Researcher: The binder covers a surface of helices, strands and loops on an ArsR family transcriptional regulator from Bacillales.

The target is: MDNDIKQAIGIFKALGEENRMKITKILVTENNLCCTEISRELESIAGSTLSHHLKILTECGILSTYKDGTYKYYQVDHELLKRFAPFVLE

The 87-residue starting minibinder is: SNEELEEIKEEMDKVRELVKADSSSKKKRRQVSRIELKIYLFGLATPEVKEKILKLQRLVRRNDKENREKFRKEVEETIQEILKEIQ

Folding the sequences together gives this model.
Amino acid sequence: MDNDIKQAIGIFKALGEENRMKITKILVTENNLCCTEISRELESIAGSTLSHHLKILTECGILSTYKDGTYKYYQVDHELLKRFAPFVLE
Amino acid sequence: SNEELEEIKEEMDKVRELVKADSSSKKKRRQVSRIELKIYLFGLATPEVKEKILKLQRLVRRNDKENREKFRKEVEETIQEILKEIQ
Repeated sequence: MDNDIKQAIGIFKALGEENRMKITKILVTENNLCCTEISRELESIAGSTLSHHLKILTECGILSTYKDGTYKYYQVDHELLKRFAPFVLE
Repeated sequence: SNEELEEIKEEMDKVRELVKADSSSKKKRRQVSRIELKIYLFGLATPEVKEKILKLQRLVRRNDKENREKFRKEVEETIQEILKEIQ
């Protein structure tokens, strides 16, 4: 199986949920947000649900994370999105 | 291409305008994220450019209010570093 096809399946599964699509689009618009900032951009989402979605997005590679001071920040992988889900970057 | 570089320069002018106007950190971060996206879309995102973009993001996030002249100077220097790298 082509590694690109396997990776694409994981990306599509991760983006095939409304909240995860919204999170990804938020970070395309304003990259490098912590969990609290992402939560503020979303409406009507439980904190435990947000943590679950961020984990899924990070595990498939759509997001990466780093620490800066006390906070953990999330950023999108623009190259991955350009390759597998370019409509998200529009 | 020269057209892509000019577009990046125009978008950097918007960062300068936001800094001059003492706009919110959020507005400045959104504009830097828009520039970051374009740099990736244009294929200009070398490791050096990525590092300088992150430096610019940190500057506008911190949005240092205690020394506005130093802040403006650091933002301008980082913009020029990015523009020099993508030429």

Modeller: Every structure and binding outcome here is computed, not measured. Each mutant is compared with the incumbent, the best design so far. In contacts, the binder residue comes first and its target partners follow.

Researcher: Take K26→L and Y40→V in helix 2, R58→L in helix 3 and R61→F in a loop. K26 forms salt bridges with E30 and E41, as R58 does with D68 and R61 with E37. Y40 lies against H78 and E79.

Modeller: A large predicted loss, with no reliable placement. Stripping positive charge from opposite these acidic residues probably contributes.

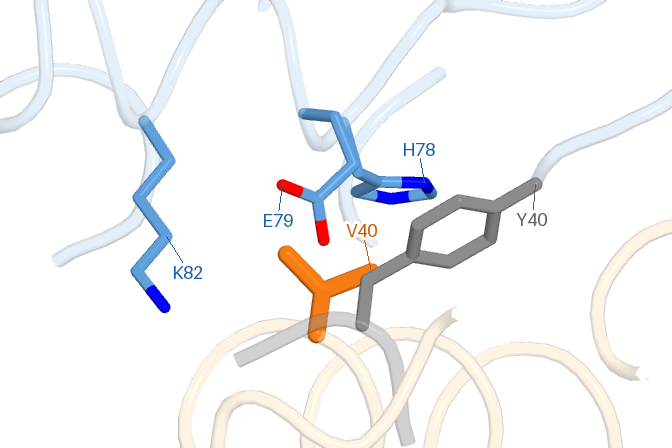
Y40→V near target H78, E79 and K82, with the old side chain gray, the new orange and target residues blue. These views use one predicted model apiece and draw its polar contacts as dashes; some don't hold up in repeat predictions, and the text doesn't count them.

Researcher: What about R29→Q, E36→K, Y40→S and Q57→E? R29 pairs with E30, E36 hydrogen-bonds to N31, both E36 and Y40 rest on H78, and Q57 grazes N31 and N32.

Modeller: The mutant ranks far lower, and its position is uncertain. Charge reversal or the missing ring could matter, but their effects are inseparable.

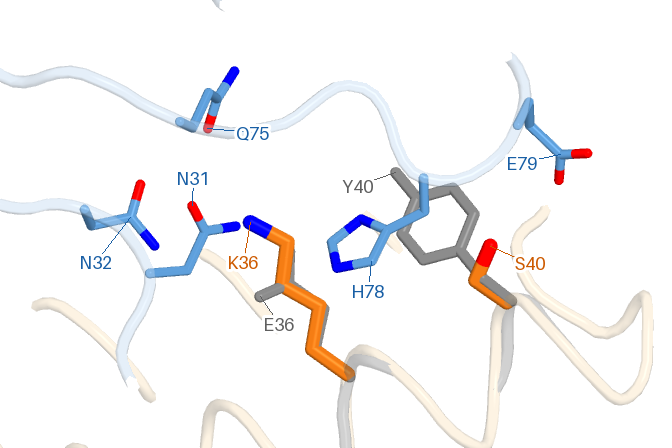
Y40→S and E36→K overlaid on the earlier pose, near target N31, H78 and E79.

Researcher: And R29→E, E36→Y, L54→I and R58→Q? The arginines pair with E30 and D68, E36 bonds to N31, and L54 brushes N32 and Y66.

Modeller: This is predicted to weaken binding greatly, leaving no dependable pose. Repulsion between the new E29 and target E30 is one plausible cause.

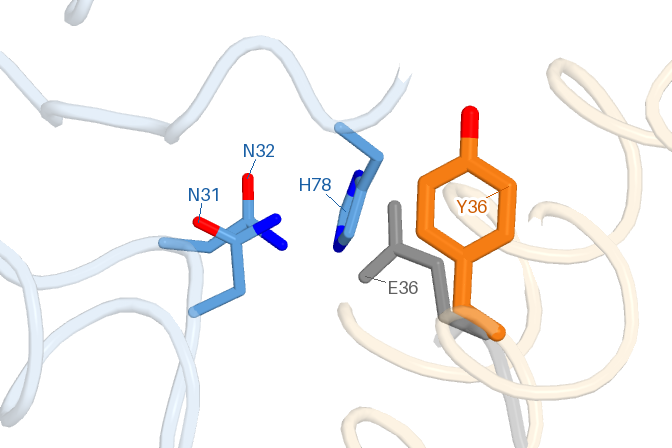
E36→Y overlaid on the earlier pose, near target N31, N32 and H78.

Researcher: Consider R29→M and L41→Q. R29 pairs with E30, and L41's backbone hydrogen-bonds to K82.

Modeller: It ranks lower. M29 still lies against E30 but cannot form a salt bridge, and Q41 only skims K82 and L89. L37 leaves H78, while Q57 gains a hydrogen bond to N32 that apparently cannot compensate.

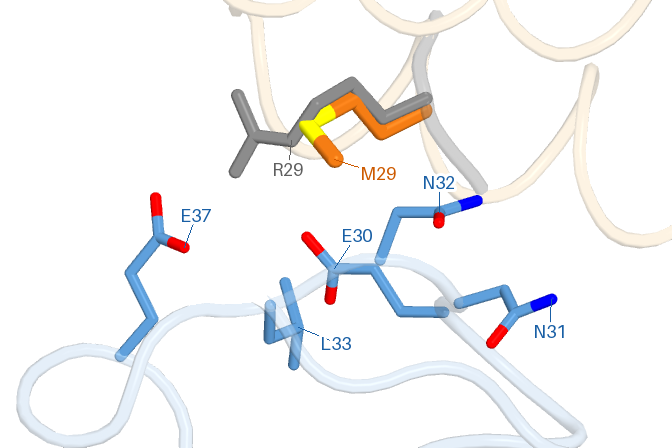
R29→M near target E30, L33 and E37.

Researcher: How about Q57→Y and N63→H? Q57 grazes N31 and N32; N63, in a loop, has no stable partner.

Modeller: A predicted gain, making this the incumbent. Y57 settles against N31 and N32, while H63 stays free. R29 gains a salt bridge to E37 as R61 trades its own for a hydrogen bond to Y66. R58 nestles against D68, and L37 leaves H78. The ring probably covers the target's loop better, though its effect is not isolated.

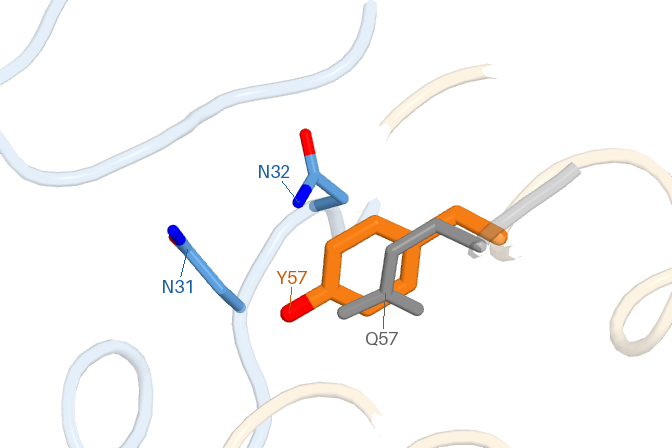
Q57→Y near target N31 and N32.

Researcher: What of E36→R and Y57→F? E36 contacts N31 and H78, and Y57 covers N31 and N32.

Modeller: The predicted loss is large, and the binder has no trustworthy placement. Arginine may disrupt the N31 hydrogen bond, but the missing tyrosine hydroxyl could also matter.

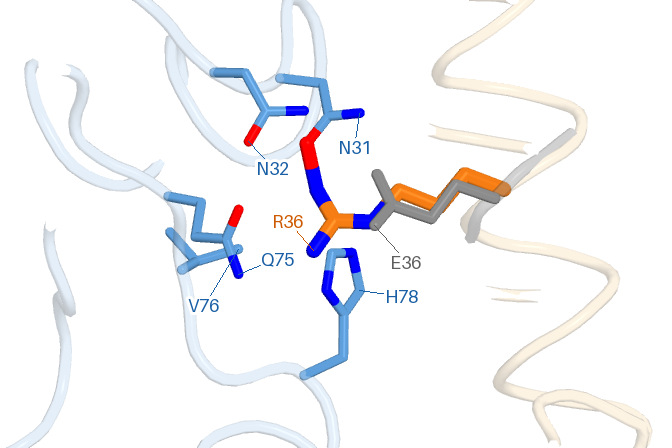
E36→R near target N31, Q75 and H78.

Researcher: Now P47→E in helix 3, R62→P in a loop, and F71→N and L83→E in helix 4. None steadily touches the target.

Modeller: The mutant ranks higher and becomes the incumbent. The new residues also stay clear. R29 now lies against L33, K26 firms up its pairing with E30, and R61 loses a hydrogen bond to N32's backbone. The benefit may be indirect, through the binder's shape.

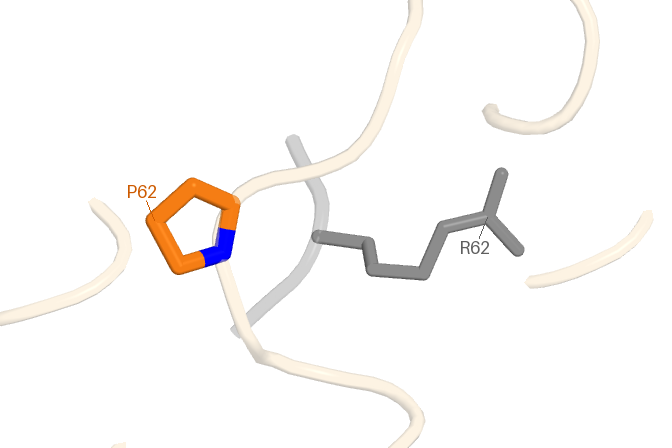
R62→P, with no target residue close enough to draw.

Researcher: And I8→V in helix 1 with D64→A in a loop? Neither has a lasting target contact.

Modeller: They are predicted to strengthen binding, so both are carried forward. Neither new residue engages the target, and the contacts do not explain the gain.

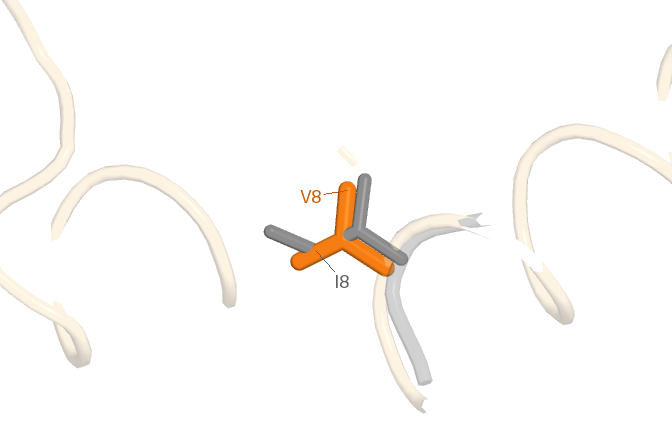
I8→V, with no target residue close enough to draw.

Researcher: Take R30→A, L37→S, Y40→R and R58→F. R30 pairs with E30 and R58 with D68; L37 rests on L89, and Y40 on H78 and E79.

Modeller: A large predicted loss, without a credible pose. Charge pairing and nonpolar packing probably suffer together.

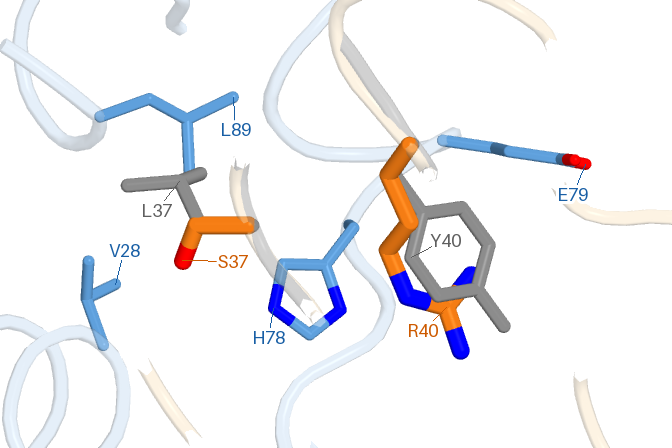
Y40→R and L37→S overlaid on the earlier pose, near target H78, E79 and L89.

Researcher: What about R30→K and R61→H? R30 pairs with E30. R61 now hydrogen-bonds to Y66, pairs with D68 and lies against Y73.

Modeller: This ranks far lower. K30 touches E30 without the salt bridge. H61 packs and hydrogen-bonds with Y73 but loses Y66 and D68, while H63 meets target Y71. Arginine's reach and broad charged tip may matter at either site.

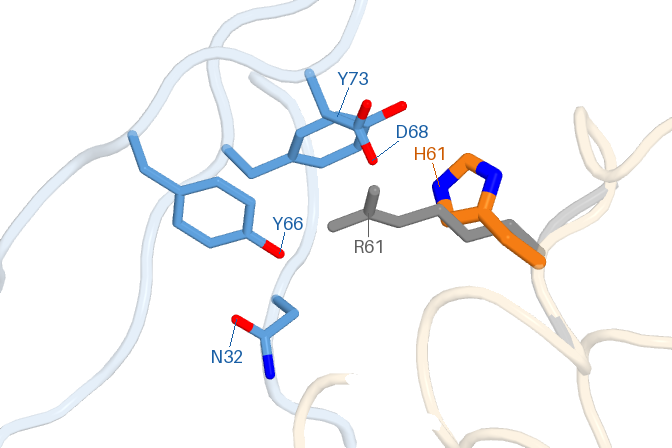
R61→H near target Y66, D68 and Y73.

Researcher: Consider S33→L, E36→Y, Y40→E and R61→L. S33 hydrogen-bonds to N31's backbone, E36 contacts N31 and H78, Y40 covers H78 and E79, and R61 engages Y66, D68 and Y73.

Modeller: Binding is predicted to weaken sharply, and no pose is convincing. Leucine side chains cannot supply the hydrogen bonds of serine or arginine, which may contribute.

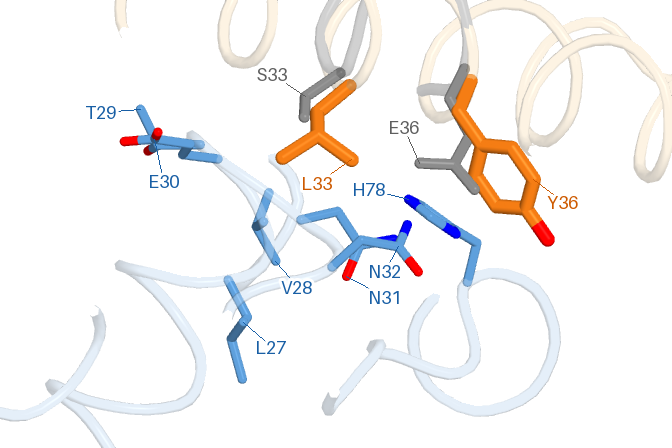
E36→Y and S33→L overlaid on the earlier pose, near target E30, N31 and H78.

Researcher: And Y40→E with N67→V? Y40 covers H78 and E79; N67, in a loop, has no regular partner.

Modeller: The predicted loss is large. The binder shifts, and neither new residue holds a target contact. K26 loses E30, R29 loses E37, and L37 leaves L89. Replacing the ring with an acid beside target E79 is the likelier cause, though N67→V is not excluded.

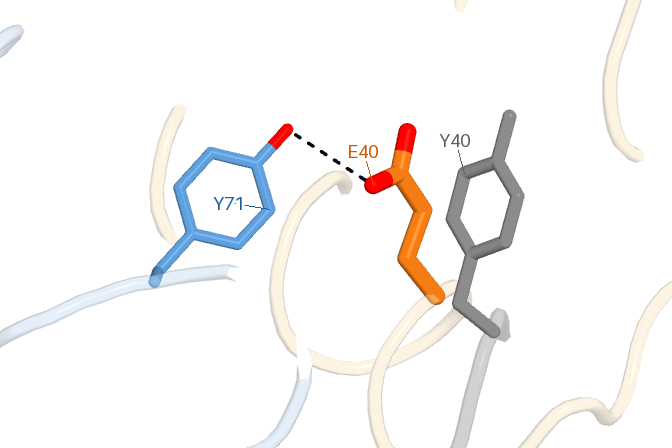
Y40→E near target Y71, with the old binder overlaid on the new pose.

Researcher: How about E36→N and Y57→E? E36 contacts N31 and H78, and Y57 lies over N31 and N32.

Modeller: The mutant ranks much lower. N36 only brushes N31 and H78, while E57 hydrogen-bonds to N32. K26 loses E30, and both L54 and R61 lose Y66. The smaller side chains seem to seat the binder less well.

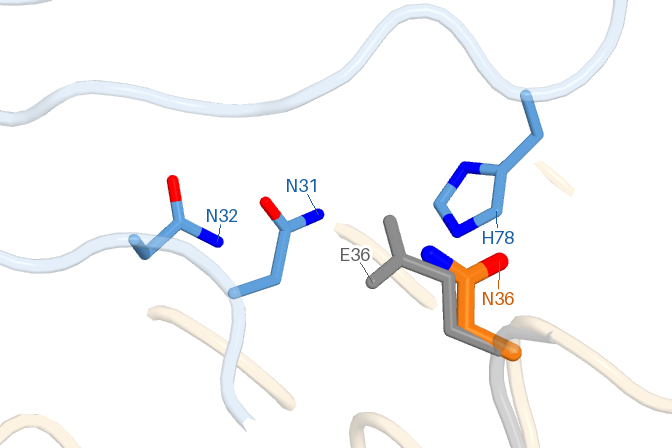
E36→N near target N31, N32 and H78.

Researcher: What of K26→F, L37→Q, L41→Q and R58→M? K26 pairs with E30 and E41, and R58 with D68. L37 touches L89, and L41's backbone bonds to K82.

Modeller: A large predicted loss, with placement unresolved. Salt bridges become impossible at 26 and 58, and glutamine probably suits target L89 poorly.

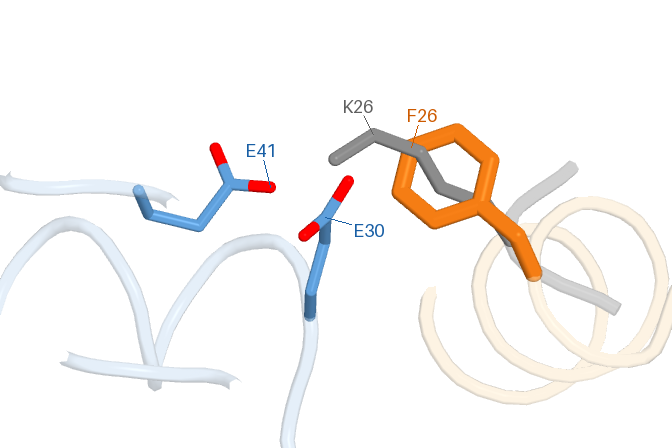
K26→F near target E30 and E41.

Researcher: Take K26→E and R61→K. K26 pairs with E30 and E41, while R61 engages Y66, D68 and Y73.

Modeller: They are predicted to weaken binding greatly, and no reliable pose emerges. E26 would face like charges, and lysine may not reproduce arginine's contacts.

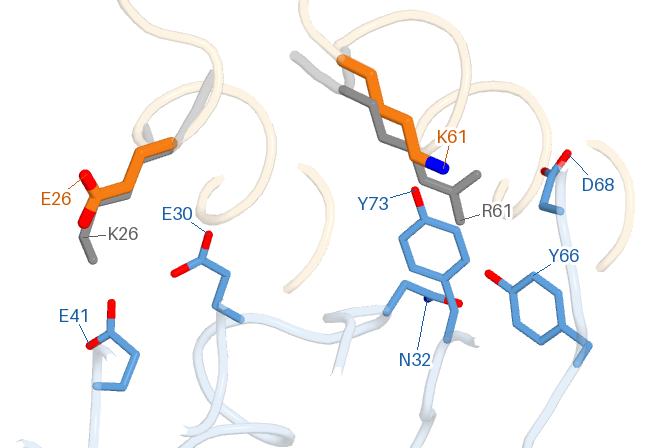
R61→K and K26→E overlaid on the earlier pose, near target E30, E41, Y66 and D68.

Researcher: And S33→A, Y57→L, R58→Y and R61→K? S33 bonds to N31's backbone, Y57 covers N31 and N32, and both arginines pair with D68.

Modeller: It ranks far lower, with no dependable placement. Losing the serine hydroxyl, the ring at 57 or either arginine could be responsible.

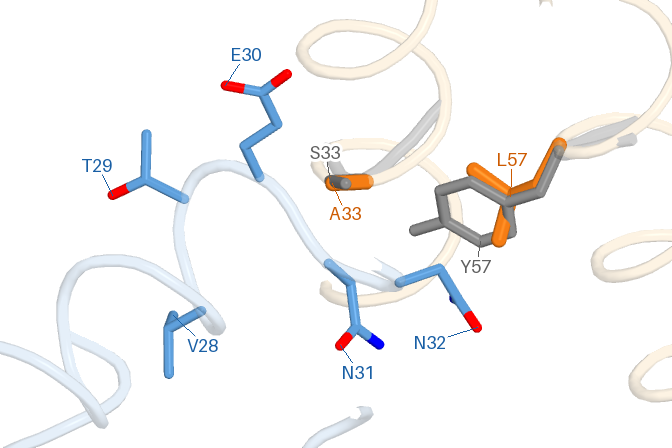
S33→A and Y57→L overlaid on the earlier pose, near target E30, N31 and N32.

Researcher: Which design is best overall?

Modeller: The incumbent carrying I8→V, P47→E, Q57→Y, R62→P, N63→H, D64→A, F71→N and L83→E. It ranks far higher than the start, with a confidently predicted interface.

Its sequence is: SNEELEEVKEEMDKVRELVKADSSSKKKRRQVSRIELKIYLFGLATEEVKEKILKLYRLVRPHAKENREKNRKEVEETIQEIEKEIQ

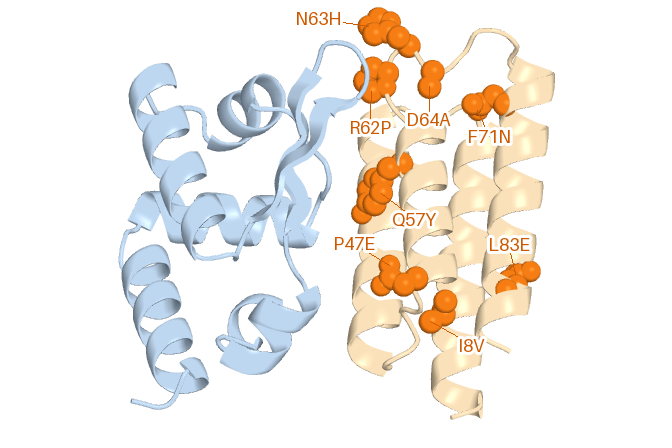
The final complex, target pale blue and binder pale orange, with side chains that differ from the start as orange spheres.

Researcher: What does this target want from a binder?

Modeller: The predictions favor positive charge opposite its acidic residues: K26 for E30 and E41, R29 for E30 and E37, R30 for E30, and R58 and R61 for D68. R61 also engages Y66 and Y73.

They favor hydrogen bonds from S33 and E36 to N31, and from L41's backbone to K82. For packing, they favor tyrosine at 57 over N31 and N32, tyrosine at 40 over H78 and E79, and leucines at 37 and 54 against L89 and Y66.

Substitutions always come in groups here, so individual preferences are inferences. Still, the predictions argue against removing or reversing those charges, giving up either ring, or assuming that lysine can stand in for arginine.